Side-chain substitutions in a minibinder against a Malacalcyonacea protein

The target was a partial protein sequence from Malacalcyonacea, possibly a single domain: MSKGSVIAVMHSVDVLNFTEIFLRLQGPLRSSGTGRVEVFYNGHWGTICDDSWDLNDARVACRQLGYLNAVRALQGGFVPDGSGRIWLDDVACNGNEQRLSTCLHNPWGNHDCRHSEDAGVECLGGNY

The starting binder was: VKEKEFPLILKEFENEKGPYLRPNFEKKDLPKIIEILKKRGYKLILNYSDEYDELFFLQKVLENGEKVTVNVQFLKEEVQ

The predicted pose of the binder on its target:
Amino acid sequence: MSKGSVIAVMHSVDVLNFTEIFLRLQGPLRSSGTGRVEVFYNGHWGTICDDSWDLNDARVACRQLGYLNAVRALQGGFVPDGSGRIWLDDVACNGNEQRLSTCLHNPWGNHDCRHSEDAGVECLGGNY
Amino acid sequence: VKEKEFPLILKEFENEKGPYLRPNFEKKDLPKIIEILKKRGYKLILNYSDEYDELFFLQKVLENGEKVTVNVQFLKEEVQ
Repeated sequence: MSKGSVIAVMHSVDVLNFTEIFLRLQGPLRSSGTGRVEVFYNGHWGTICDDSWDLNDARVACRQLGYLNAVRALQGGFVPDGSGRIWLDDVACNGNEQRLSTCLHNPWGNHDCRHSEDAGVECLGGNY
Repeated sequence: VKEKEFPLILKEFENEKGPYLRPNFEKKDLPKIIEILKKRGYKLILNYSDEYDELFFLQKVLENGEKVTVNVQFLKEEVQ
């Protein structure tokens, strides 16, 4: 049974910043807005470490994914472990940013984490 | 959302530039959604595919120099 769908997430970007960051959710509930957050950077998907990962960060991630609200920030163990790169650590959003990449964070790929610490979100709502 | 509604959604977004919009279309409409974007002046910047998703990153530079990006994500069948 096919469950594919087509989502068009529309947003404006700063003309001075060409490094657009895609997000996606992974896990069994990803189509429902819950899962491990992956970031597309430098041609590769990677994960986010749950150090300092909180509801403000989840709000920004969910907004960037096109949802209205974040219900909760999920720590490692509450989402399936990822693999490959861990792109972000110590993400410190205020909650009103338009993209995770504009929040404070450690340099891309700089972390002391393992995939058992991969962060996720539970998002709610959609504007279509 | 029906694919025939997409041109109006794009026009409104280009004018208002609000928060992210996330219209969800039927799987069969993917080629038409891409065609509508290209006809409205969007250029394909990236086409990426893996076992979970096919992504189309399209971008248009408006007359005032601002950019509008549409990330078209085709969610493939979930792997279990």

All structures and effects reported here were computed predictions, not measurements.

Trial 1. The predicted binding outlook for N71A, V72L and L75Q together was neutral. All three lay in the binder's fourth strand. A71 and Q75 kept contact with target F22 and R30, respectively, but lost their predecessors' backbone hydrogen bonds, while L72 settled against target V6. The pose shifted, and gains such as binder L55 meeting target F22 and F40 may have offset the losses. The starting design remained the parent.

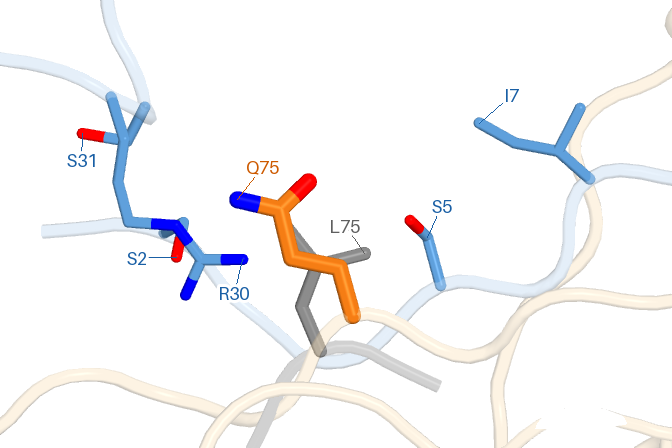
L75Q near target S5, I7 and R30, with the old side chain in gray, the new one in orange and target residues in blue. Each close-up shows one of several predicted models, with close polar atoms joined by dashes; the text goes by what most predictions agree on, which may be fewer bonds.

Trial 2. The T69F and N71L form of the binder was predicted to grip the target more tightly. In the fourth strand, T69 had lain against target H11 and bonded to its backbone; F69 instead reached target F18, I21 and F22. L71 kept the contact with target F22, though not the backbone bond to V9. Nonpolar side chains probably suited this hydrophobic patch better than polar ones, but their separate contributions were unknown. This design became the parent.

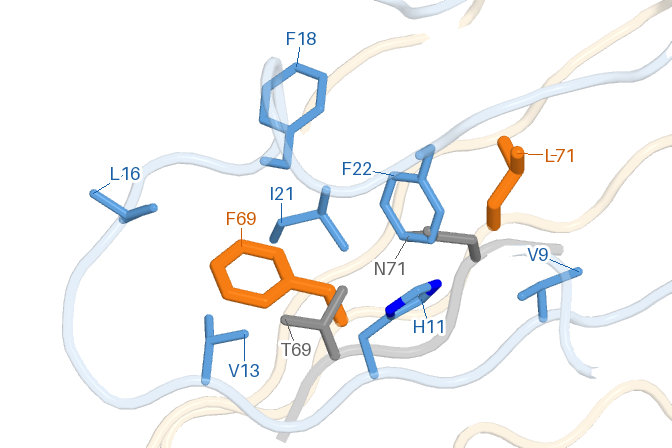
T69F and N71L beside target H11, F18, I21 and F22.

Trial 3. F25H rendered the binder less potent in predicted binding. F25, in the first strand, had rested on target V6, whereas H25 only grazed target S5. Binder F69 also lost touch with target I21 and F22. The smaller, more polar ring was presumably a poorer partner for valine, and the parent was kept.

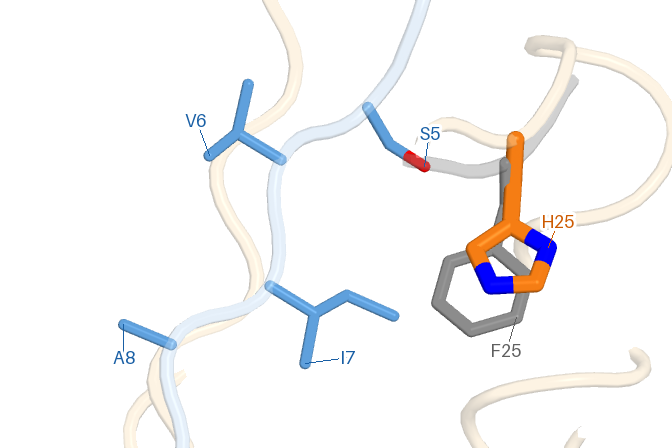
F25H beside target S5, V6 and I7.

Trial 4. In terms of predicted binding, K76R made the binder inferior to the parent. This loop residue, just beyond the fourth strand, was marginal in either form: lysine brushed target S2 and R30, arginine only R30. Binder V1 and L46 lost contact with target Y128 and F18, respectively, but the local contacts offered no clear explanation. The substitution was dropped.

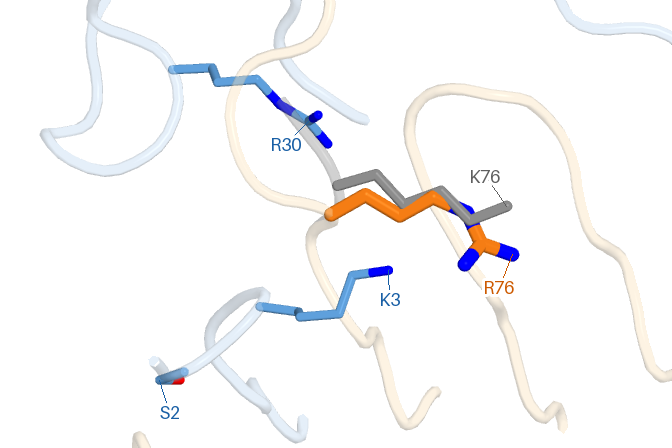
K76R near target S2, K3 and R30.

Trial 5. Once F25Y and L75Y were introduced, the binder was expected to bind more loosely. Y25 merely skimmed target K3, G4 and V6, where phenylalanine had packed against V6. Y75 kept the leucine's contact with target R30 but not with S31. As with histidine, a more polar ring at position 25 may have fitted poorly, although either substitution could have been responsible. Neither was retained.

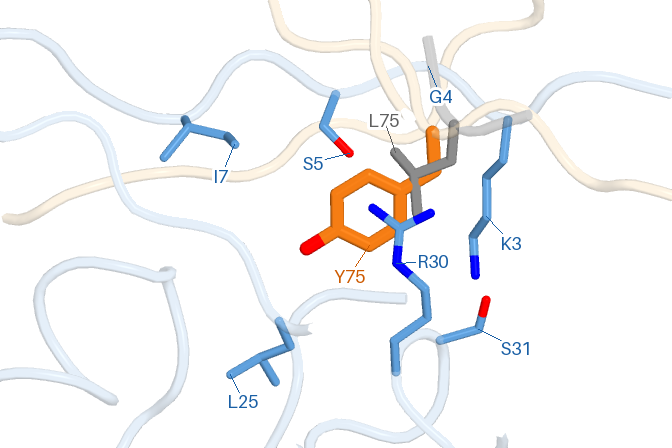
L75Y among target K3, S5, R30 and S31.

Trial 6. After L21R and D50E, predicted binding was much looser. In the first strand, R21 kept the leucine's contact with target Y128 and added packing and a backbone bond to M10. In the second, E50 preserved the salt bridge to target R24. These contacts did not explain so large a decline, though binder Y48 and Y52 did part from target W45 and Q26, respectively. The parent stood.

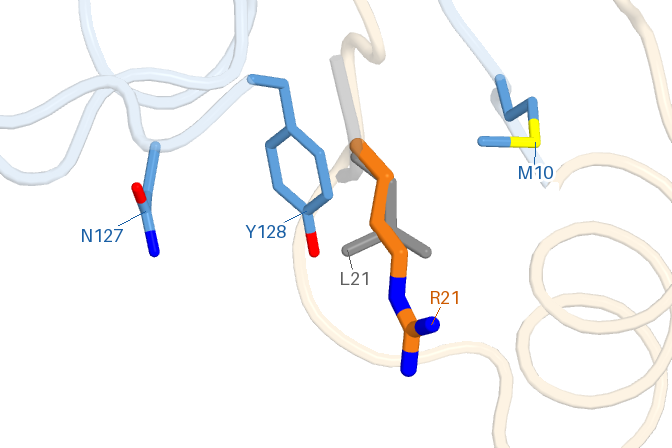
L21R beside target M10, N127 and Y128.

Trial 7. For Y48D with L71F, the predicted binding outlook was strongly negative. Y48, in the second strand, had lain against target F40 and W45, and L71 against target F22. The variant could not be placed on the target with confidence, so its contacts were unknown. A short, charged aspartate was plausibly a poor match for aromatic rings, and phenylalanine may have crowded position 71. Both were discarded.

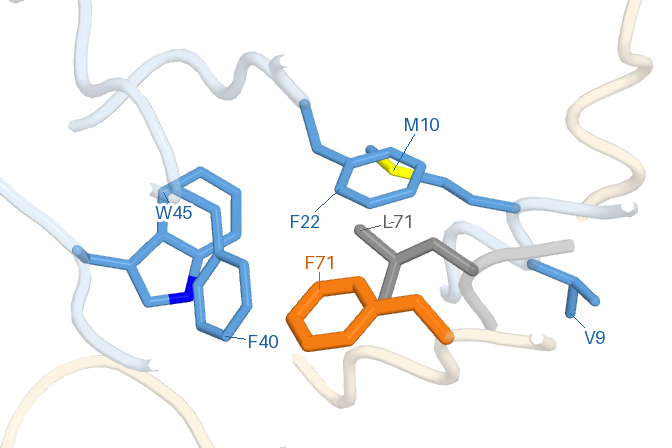
L71F with target V9, F22, F40 and W45.

Trial 8. The Q73L form of the binder was predicted to grip the target less tightly. Q73, in the fourth strand, had only light contact with target S5, I7, R24 and R30. Leucine packed against I7 and formed a backbone bond with S5, but binder I45 and L46 both lost target F18. The local gain may have come at the expense of fit elsewhere, and glutamine was kept.

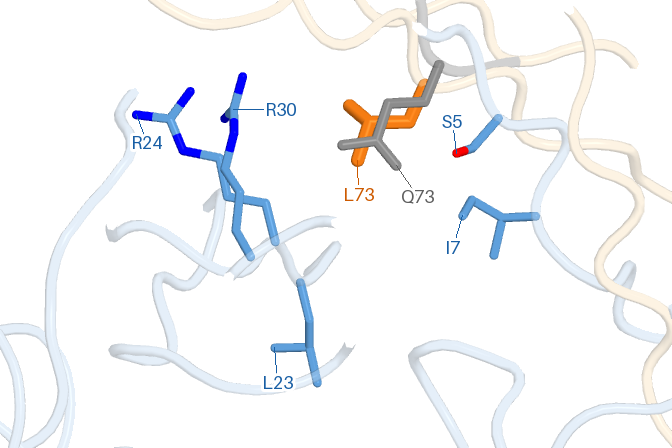
Q73L near target S5, I7, R24 and R30.

Trial 9. K17G, P23F and L58Y rendered the binder more potent in predicted binding. F23, in the first strand, kept the proline's contact with target Y128 and added a backbone bond to V6. Unlike proline, phenylalanine has a backbone NH, which may have eased strand pairing. Loop residue G17 and third-strand Y58, whose predecessors had no steady contacts, only brushed target M10 and F18, respectively. Binder Y20 also gained packing on target I7 and F22 and a hydrogen bond to the I21 backbone. The credit could not be divided, and all three entered the new parent.

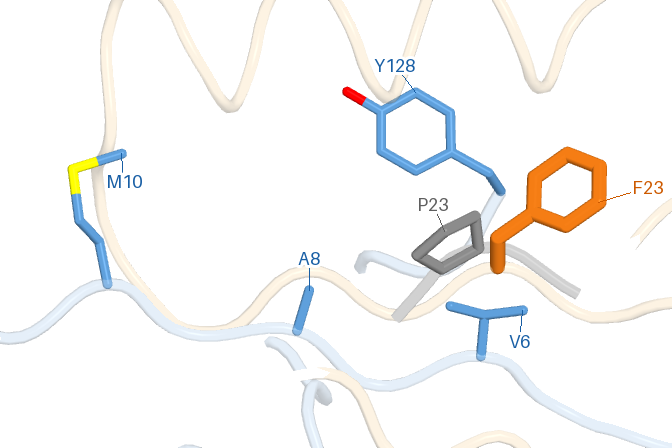
P23F beside target V6, A8 and Y128.

Trial 10. In terms of predicted binding, F6L made the binder superior to the parent. F6, in the first helix, had packed against target V6, which the smaller leucine scarcely reached. The contacts did not explain the gain; relief of crowding near the paired strands was one possibility. The variant became the parent.

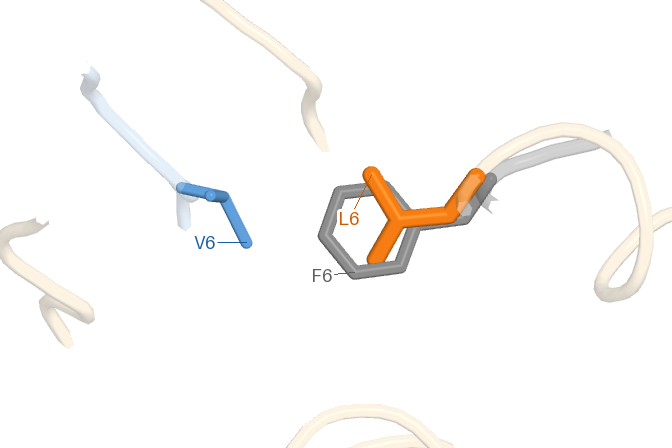
F6L next to target V6.

Trial 11. With F23Y, E26Q and L71R in place, the binder was expected to bind far more loosely. Y23 kept its backbone bond to target V6 but no longer packed against it, and loop position 26 stayed clear of the target. R71 exchanged the leucine's contact with target F22 for packing on I7 and a hydrogen bond to the L23 backbone. Binder Y20 also left target I21 and F22. A charge in this nonpolar region was a plausible cause, but it was not tested alone. The parent was unchanged.

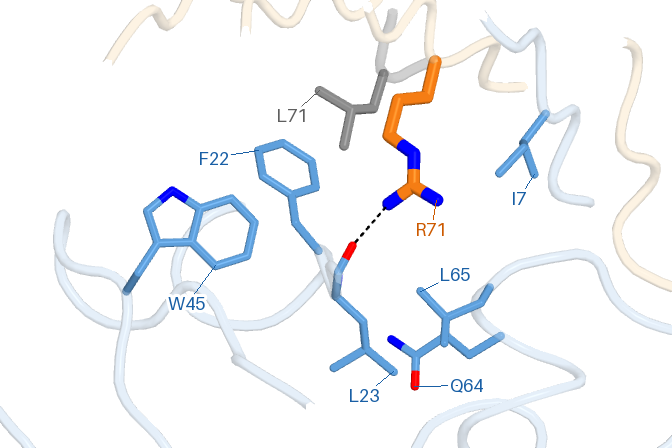
L71R among target I7, F22, L23 and W45.

Trial 12. After Y20E, V70Y and L75H, predicted binding was much weaker. Loop residue Y20 had nestled among target I7, V9, I21, F22, Q64 and Q98, whereas glutamate made only glancing contacts. Position 70 remained marginal, and H75 met target Y128 in place of K3, R30 and S31 as the pose shifted. Losing the tyrosine's broad packing probably contributed, though the other substitutions could have too. None was kept.

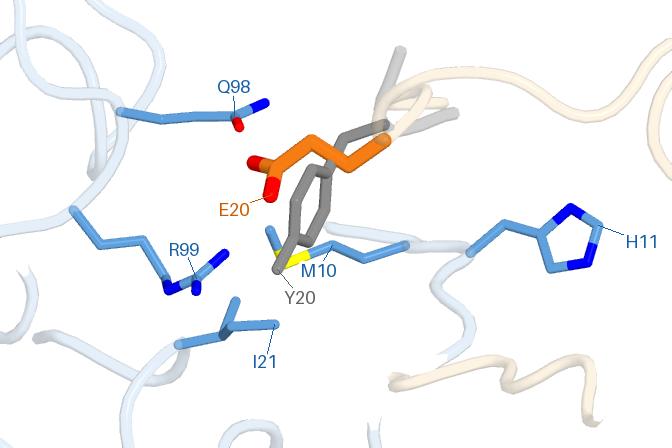
Y20E near target M10, I21, Q98 and R99, with the old binder laid onto the new pose.

Trial 13. The predicted binding outlook for L21R with F23Y was strongly negative. Both first-strand positions kept their backbone bonds, but R21 lost the leucine's packing on target A8 and Y128, and Y23 again lost packing on target V6. Strand pairing apparently was not enough without close nonpolar contact beside it. The pair was set aside.

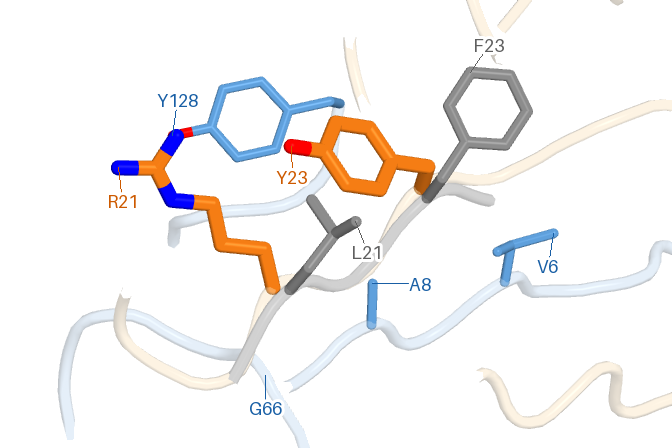
L21R and F23Y beside target V6, A8 and Y128.

Trial 14. The V68I form of the binder was predicted to grip the target far less tightly. V68, in the fourth strand, had lightly touched target A8, V9 and M10, and isoleucine packed against M10. However, binder Y20 lost target I7 and I21, and binder K67 lost its salt bridge to target D14. A single added methylene may have been enough to disturb a close fit. Valine was retained.

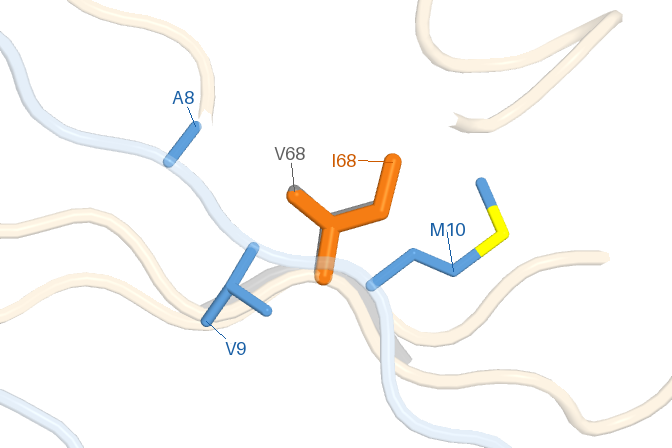
V68I beside target A8, V9 and M10.

Trial 15. I9T, I33L and Y52W rendered the binder much less potent in predicted binding. Their own contacts changed little. T9, in the first helix, still met target Y128; L33, in the second, still grazed target V6; and loop residue W52 kept the contacts with target Q26 and R30. Binder R22 and N24, however, lost their backbone bonds to target Y128. The cause may have been indirect and could not be assigned to any one substitution. The parent stood.

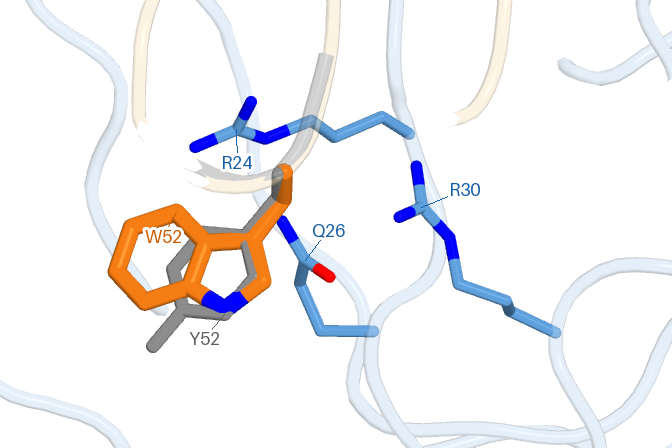
Y52W near target R24, Q26 and R30.

Trial 16. In terms of predicted binding, L21E with Y58L made the binder far inferior to the parent. E21 lost the leucine's packing on target A8 and Y128, and its backbone bond moved from A8 to M10. Restoring leucine at position 58 removed a faint contact with target F18. Together with the arginine variants, this suggested that position 21 disfavored either charge, although it was never changed alone. Both substitutions were dropped.

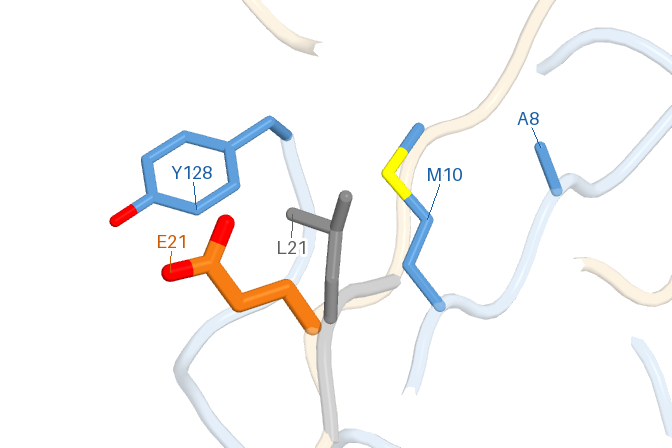
L21E beside target A8, M10 and Y128.

Trial 17. Once G18L, Y20L and F23T were introduced, the binder was expected to bind far more loosely. Loop position 18 still only brushed target Q98. L20 packed against target A8, V9, Q64 and G66, but lacked the tyrosine's contacts with I21 and F22, including its hydrogen bond. T23 held target V6 but lost Y128. The smaller side chains probably could not span what the rings had covered, and replacing glycine may also have strained the loop. The parent was kept.

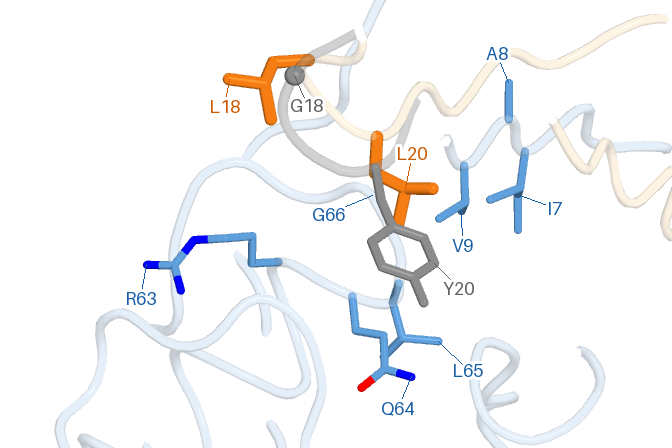
G18L and Y20L near target A8, V9, Q64 and G66.

Trial 18. After G18A and N24Y, predicted binding was much looser. A18 lost the glycine's slight contact with target Q98. N24, in the first strand, had hydrogen-bonded to target S5 and N127 and paired with the Y128 backbone, whereas tyrosine simply lay against S5. The compact amide seemed better suited to this polar site, though the loss of glycine again complicated the reading. Neither substitution was carried forward.

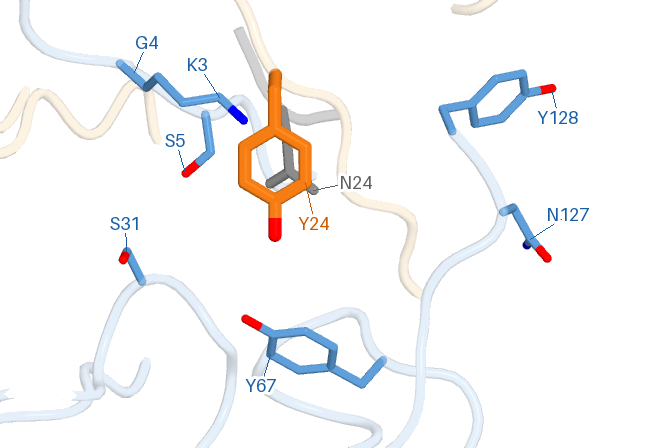
N24Y among target S5, N127 and Y128.

Trial 19. The predicted binding outlook for F13L was negative. F13, in the first helix, had covered target A8, V9 and M10, while leucine reached only A8 and V9. Binder N24 also lost its backbone bond to target Y128. The larger ring probably covered this stretch of target strand more fully, and phenylalanine was retained.

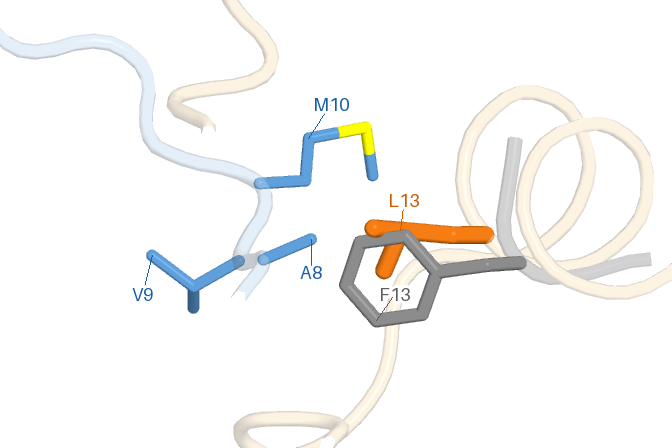
F13L beside target A8, V9 and M10.

The best design came from trial 10 and carried F6L, K17G, P23F, L58Y, T69F and N71L. It was predicted to bind far better than the starting design, with a confidently modelled interface: VKEKELPLILKEFENEGGPYLRFNFEKKDLPKIIEILKKRGYKLILNYSDEYDELFFYQKVLENGEKVFVLVQFLKEEVQ

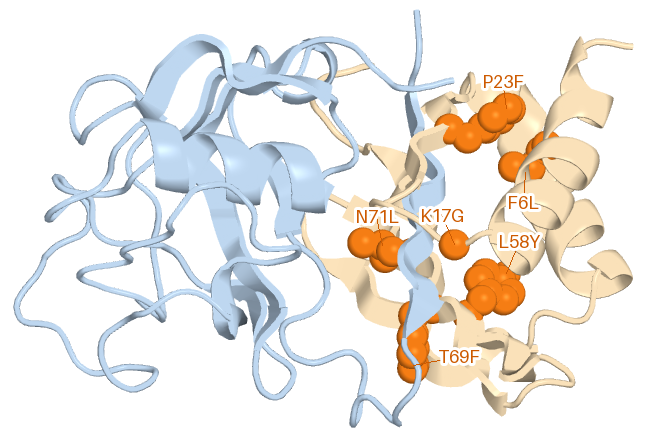
The final complex, with the target in pale blue, the binder in pale orange and side chains that differ from the start as orange spheres.

The predictions favored a binder whose first and fourth strands paired with the target's N-terminal strand, within the stretch from K3 to H11, and surrounded it with nonpolar side chains. Binder F13, L21, F23 and F25 covered target V6, A8, M10 and Y128 between them. A second hydrophobic patch, target F18, I21 and F22, was best served by aromatic residues at binder positions 20 and 69 and leucine at 71, while binder Y48 lay against target F40 and W45. Around these patches, the favored design kept hydrogen bonds from binder R22 and N24 to the target's C-terminal residues, and salt bridges from binder D50 and D53 to target R24, D53 to target R30, and K67 to target D14.

Single substitutions gave the clearest preferences: leucine over phenylalanine at binder position 6, phenylalanine over leucine at 13 and over histidine at 25, valine over isoleucine at 68, glutamine over leucine at 73, and lysine over arginine at 76. Less certainly, since they arose in combinations, the predictions argued against charges at binder positions 20, 21, 48 and 71, hydroxyl-bearing residues at 23 and 25, and replacement of G18 or N24. They favored preserving the fit of the whole interface over adding a contact at any one position.